# Side-chain choices in a minibinder for the mite allergen Lep d 7

Target, Lep d 7 from Lepidoglyphus destructor: HKPAYYDDNMANQMVDQIVKSLTTKKELDPFKIEQTKVPIDKKIGLIHIKGSATIKNAVITGLSHISRRGDAKIDTDGGAFAATLKLGDKNIRIKTDLHLDLGKIIHPNLKFEGHIGDIDMKLKLKLDAEGKPSLDQFEIDEFEQVELFIHGLGPLDPLVDVIADSFVKYFNPQARKLVTDMLKPILVEEIKKLKLN

Starting binder, 65 residues: MKIHFELTPSQQRAHRRFNRDWRAMTRLIRAAERRNGGPLTPDEQQALLDQQAEAIERKGDDADR

The binder's opening strand pairs with the target strand running from Val146 to His151. Its first helix lies across a hydrophobic target patch around Ile47, Ile106 and Leu159, beside Asp157, and its second helix reaches target His48, Lys104 and Ile105. All structures and outcomes here are computed, so experiments might show something different. Each round mutates the working design, the best binder so far.

Q: Round 1 makes p.Trp22Phe, p.Pro42Arg and p.Gln45Arg. Binder Trp22 nestles among target Ile44, Ile47, Ile49, Ile106, Pro158 and Leu159, Pro42 touches target His48, and Gln45 hydrogen-bonds to the target backbone at Leu46 and His48. What happens?

A: Predicted affinity falls sharply, and no reliable binding pose emerges. A smaller ring may underfill the patch, but either arginine could also contribute.

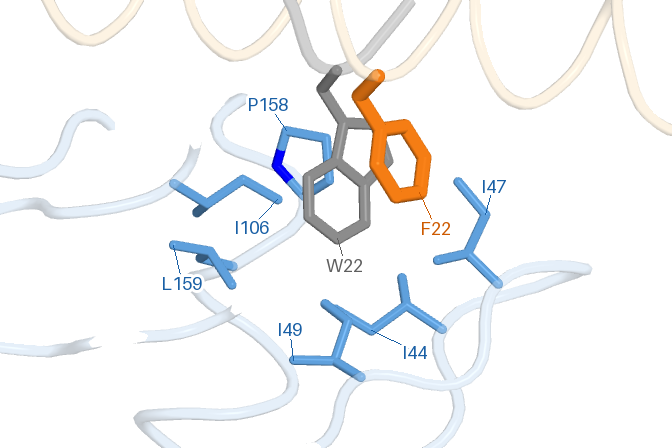
Binder p.Trp22Phe, with the old side chain gray, the new one orange, and target residues including Ile47, Ile106 and Leu159 blue. Here and below, any dashes link polar atoms that lie close in one sampled model; the text goes by what most predictions agree on, which may be fewer bonds.

Q: Round 2 combines p.Trp22Ile and p.Gln45Ser with p.Met25Thr, where methionine rests on target Ile47, Ile105 and Ile106. How does it fare?

A: It is strongly disfavored by the calculation, and its placement is uncertain. All three side chains shrink, plausibly giving up hydrophobic coverage and hydrogen-bonding reach.

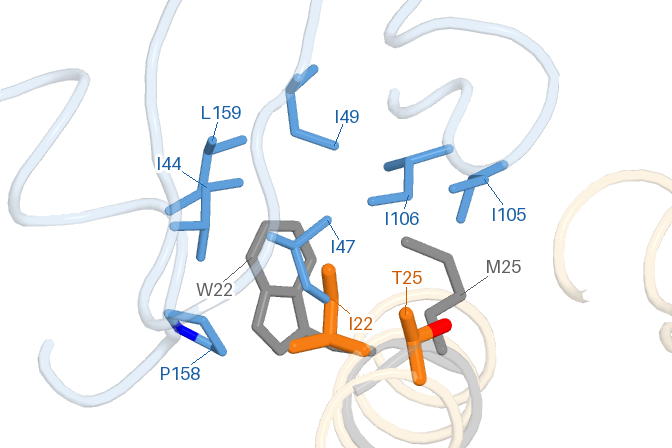
Binder p.Trp22Ile and p.Met25Thr, with target Ile47, Ile105, Ile106 and neighbors.

Q: What about p.Met25Ile, p.Asp50Glu and p.Ala63Phe in round 3? Binder Met25 covers those isoleucines, Asp50 touches target Lys104, and Ala63 has no lasting contact.

A: The prediction is essentially unchanged, so the starting design stays. Binder Ile25 keeps target Ile47 and Ile106, while Glu50 and Phe63 find no steady partner. Small gains and losses elsewhere may cancel.

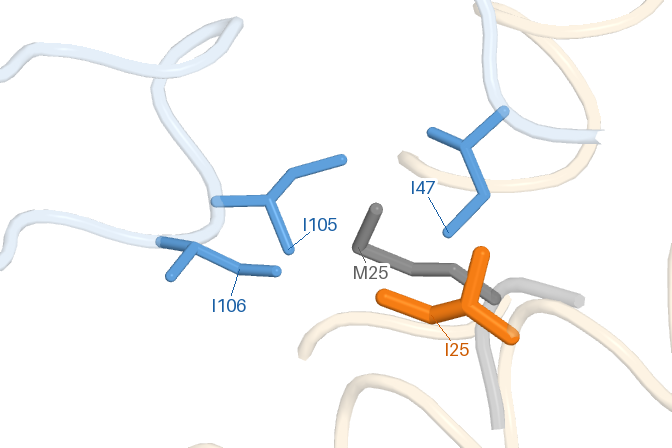
Binder p.Met25Ile, with target Ile47, Ile105 and Ile106.

Q: Round 4 tries p.His4Gly, p.Trp22Asn and p.Leu49Ile. Binder His4 hydrogen-bonds to target Glu147 and leans on target Phe149, Trp22 fills the patch, and Leu49 grazes target Ile105. What follows?

A: The variant comes out far behind in the prediction, without a dependable pose. Polar asparagine probably suits the patch poorly, and flexible glycine may loosen the strand.

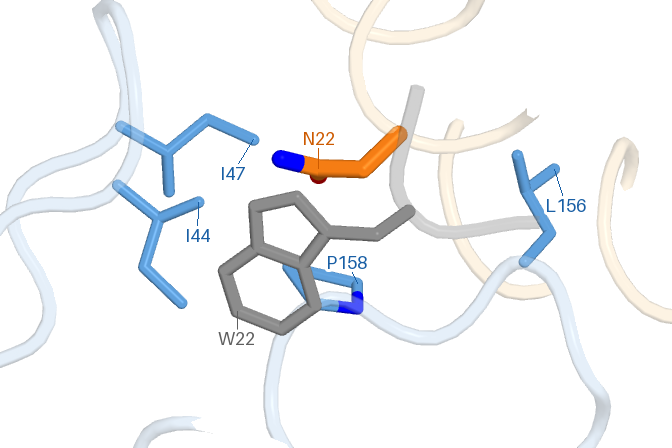
Binder p.Trp22Asn, old binder overlaid on the new pose, with target Ile44, Ile47, Leu156 and Pro158.

Q: Round 5 brings p.Met25Leu on the isoleucines, p.Gln45Tyr beside target His48, and p.Ala53Phe, where alanine meets target Lys104 and Ile105. What is the result?

A: This combination is computed to be unfavorable. Binder Phe53 reaches target Ile105 and Ile106, but Leu25 retains only target Ile47, and Tyr45 loses the hydrogen bond to target Leu46. Those losses may outweigh the added ring.

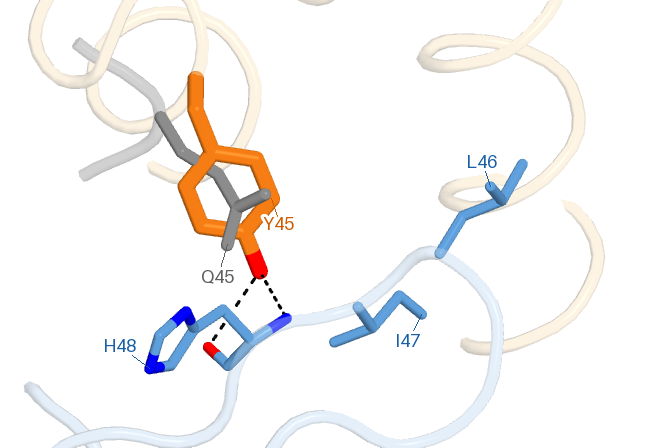
Binder p.Gln45Tyr, with target Leu46, Ile47 and His48.

Q: Round 6 makes p.Leu7Asn, p.Asp21Trp and p.Met25Val. Binder Leu7 lies along target Gly152 to Gly154, and Asp21, like Met25, touches target Ile105. Which way does it go?

A: Predicted affinity holds about level, and the working design stays. Binder Asn7 hydrogen-bonds to the target backbone at Gly152 and Leu153. Binder Trp21 covers target Ile105 and Ile106, perhaps compensating as Val25 releases them.

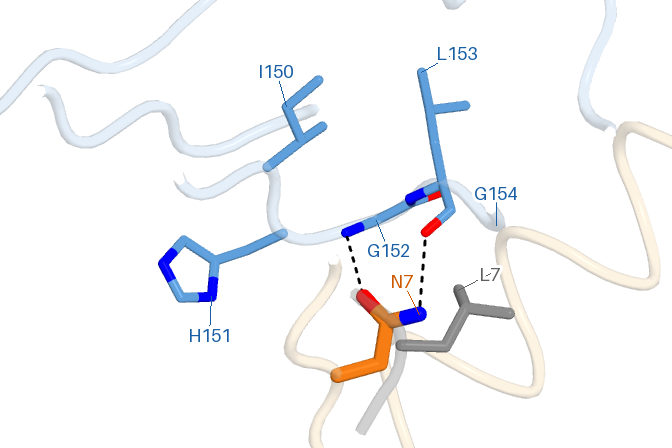
Binder p.Leu7Asn, with target Ile150 through Gly154.

Q: Round 7 introduces p.Glu6Asp, p.Asn19Arg and p.Ile29Val. Binder Glu6 rests against target His151, Asn19 hydrogen-bonds to target Asp157, and Ile29 touches target Leu46 and Ile47. How does it compare?

A: It is favored by the calculation, and all three mutations enter the working design. Binder Asp6 keeps the strand pairing and hydrogen-bonds to target His151, Arg19 forms a salt bridge with target Asp157, and Val29 retains target Ile47. Binder Thr8 and Gln11 also engage target His151. The new polar contacts are a likely reason, though no mutation is tested alone.

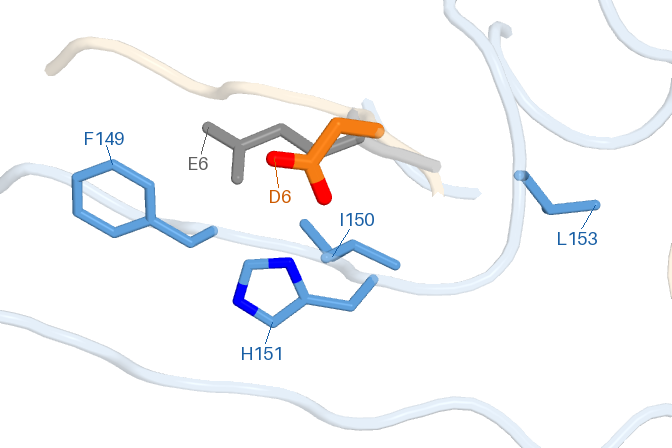
Binder p.Glu6Asp, with target Phe149, Ile150, His151 and Leu153.

Q: Round 8 pairs p.Gln45Asn, shortening the amide that bonds to the target backbone, with p.Gln46Ile, at a position lacking a regular partner. What happens?

A: Predicted affinity rises, and both mutations carry forward. Binder Asn45 preserves the hydrogen bonds to target Leu46 and His48, while binder Ile46 settles against target His48 and Lys50. Extra packing beside intact hydrogen bonds may explain the gain.

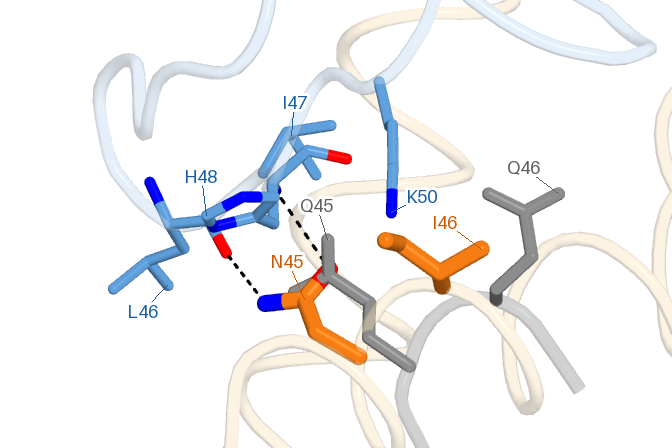
Binder p.Gln45Asn and p.Gln46Ile, with target Leu46, Ile47, His48 and Lys50.

Q: Round 9 tries p.Asp6Ile, p.His15Thr and p.Ile46Val. The old residues respectively hydrogen-bond to target His151, hydrogen-bond to target Asp157, and touch target His48 and Lys50. How does it fare?

A: It comes out behind in the prediction. Binder Val46 keeps its partners, but Ile6 loses hydrogen bonds to target His151 and Leu153, and Thr15 trades target Asp157 for the backbone of target Gly154. The lost polar contacts seem the likelier cost.

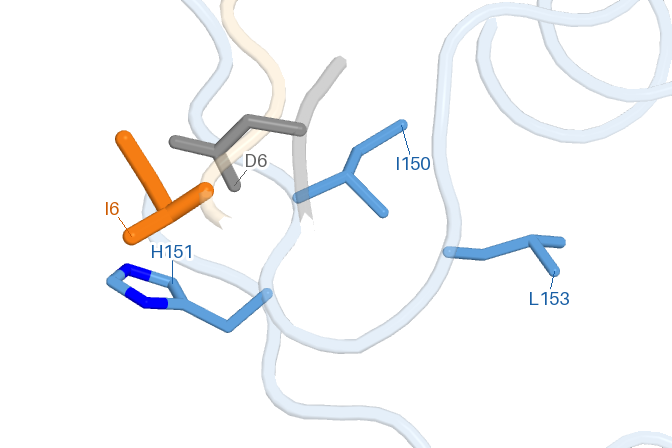
Binder p.Asp6Ile, with target Ile150, His151 and Leu153.

Q: What about p.Asn45Leu and p.Asp50Glu in round 10, replacing the amide bonded to target Leu46 and His48 and the acid beside target Lys104?

A: The calculation strongly disfavors the pair and yields no trustworthy pose. Binder Glu50 is tolerated in round 3, albeit in different company, so suspicion falls on leucine, whose side chain cannot hydrogen-bond.

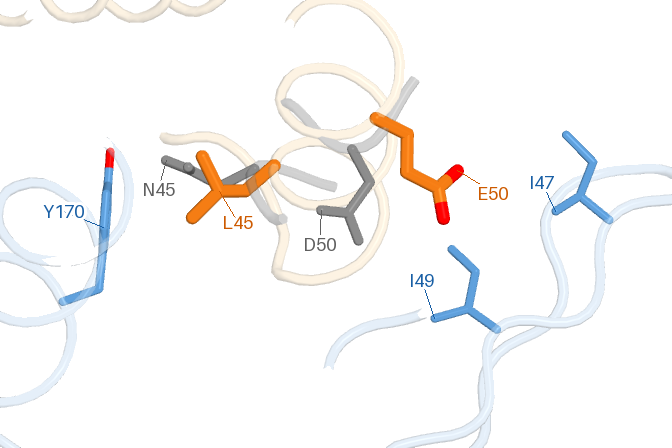
Binder p.Asn45Leu and p.Asp50Glu, old binder overlaid on the new pose, with target Ile47, Ile49 and Tyr170.

Q: Round 11 restores two starting residues through p.Asp6Glu and p.Asn45Gln, lengthening the side chains bonded to target His151 and to target Leu46 and His48. What follows?

A: Predicted affinity falls. Both side chains keep those hydrogen bonds, but binder Glu6 loses its backbone bond to target Leu153, and binder His4 leaves target Glu147. The strand may sit less well, although the starting design makes these contacts with Glu6, so the explanation is incomplete.

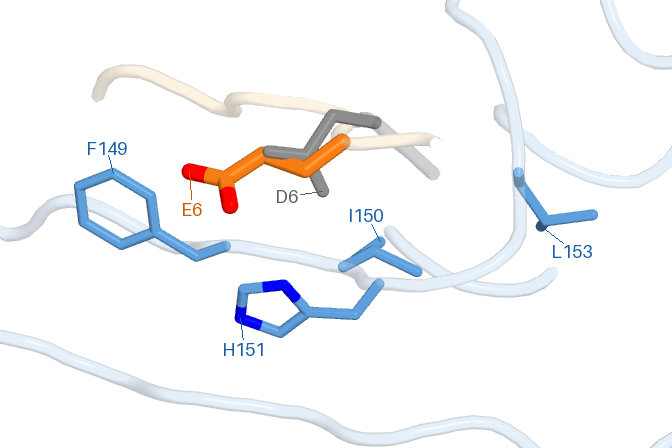
Binder p.Asp6Glu, with target Phe149, Ile150, His151 and Leu153.

Q: Round 12 makes p.Met1Trp, p.Asp6Val and p.Ile56Leu. Binder Met1 touches target Val146, Leu148 and Phe171, Asp6 bonds to target His151, and Ile56 meets target Ile105. What is the result?

A: The set is computed to be unfavorable. Binder Trp1 adds target Phe167, Val168 and Asn172, and Leu56 keeps target Ile105. Binder Val6 maintains the strand pairing but loses the hydrogen bond to target His151, which may outweigh the broader packing.

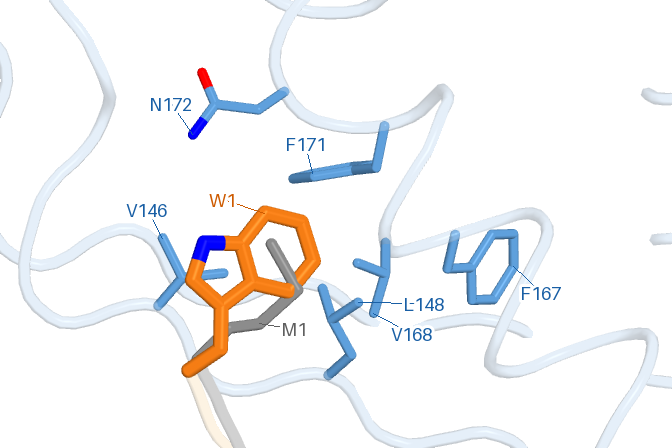
Binder p.Met1Trp, with target Val146, Leu148, Phe167, Val168, Phe171 and Asn172.

Q: Round 13 combines p.His15Thr, p.Ile46Ala and p.Gln52His. Binder His15 bonds to target Asp157, Ile46 lies against target His48 and Lys50, and Gln52 has no consistent partner. How does it compare?

A: It comes out far behind in the prediction. Binder Thr15 again swaps target Asp157 for Gly154, Ala46 only brushes its neighbors, and His52 stays unengaged. The drop exceeds that of round 9, suggesting that bulk at binder position 46 matters, though other mutations differ too.

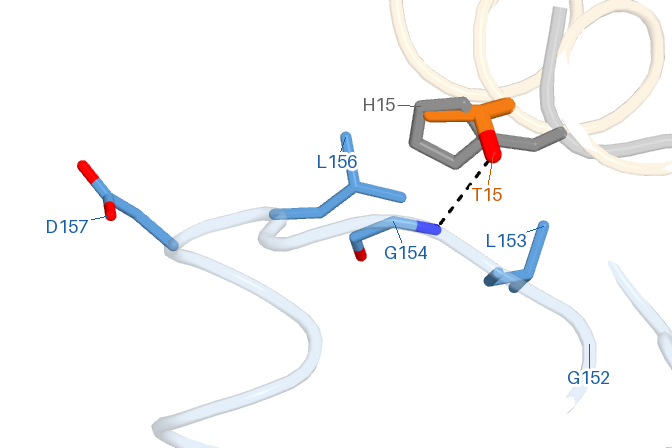
Binder p.His15Thr, with target Gly154, Leu156, Asp157 and neighbors.

Q: Round 14 pairs p.Phe18Met with p.Glu57Arg. Binder Phe18 contacts target Ile106, Leu153, Pro158 and Leu159, while Glu57 skims target Lys104 and Ile105. Which way does it go?

A: The pair comes out slightly ahead in the prediction and is kept. Binder Met18 touches target Ile106, Pro108 and Leu153, and Arg57 only grazes target Lys104. Flexible methionine may fit more easily, but the contacts do not clearly explain the small gain.

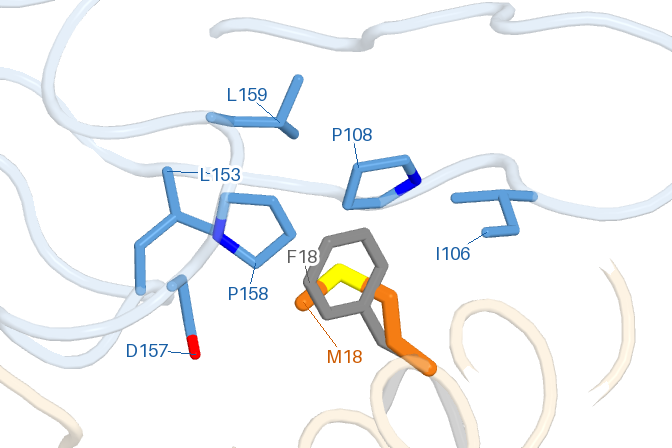
Binder p.Phe18Met, with target Ile106, Pro108, Leu153 and Asp157 through Leu159.

The best design overall carries p.Glu6Asp, p.Phe18Met, p.Asn19Arg, p.Ile29Val, p.Gln45Asn, p.Gln46Ile and p.Glu57Arg. The calculation favors it over the start by a wide margin and models its interface with confidence.

Final binder: MKIHFDLTPSQQRAHRRMRRDWRAMTRLVRAAERRNGGPLTPDENIALLDQQAEAIRRKGDDADR

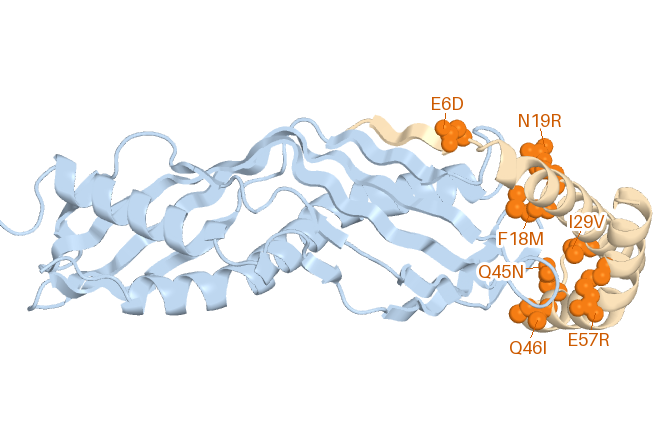
The final complex, with the target pale blue, the binder pale orange, and side chains differing from the start as orange spheres.

Against Lep d 7, the predictions favor a binder strand paired along target Val146 to Leu153, with hydrophobic residues at binder positions 1, 3 and 5 and aspartate at 6 to hydrogen-bond with target His151. They favor histidine at binder position 15 and arginine at 19 facing target Asp157, and tryptophan at 22 on the hydrophobic patch, flanked by nonpolar side chains at 18 and 25. On the binder's second helix, they favor a short amide at 45 for the target backbone and a branched hydrophobic residue at 46 against target His48 and Lys50.

The disfavored binders include those with a smaller residue at 22, a nonpolar one at 6, threonine at 15, a side chain without an amide at 45, or alanine at 46. These are the changes to avoid, with the caution that each appears only alongside other mutations.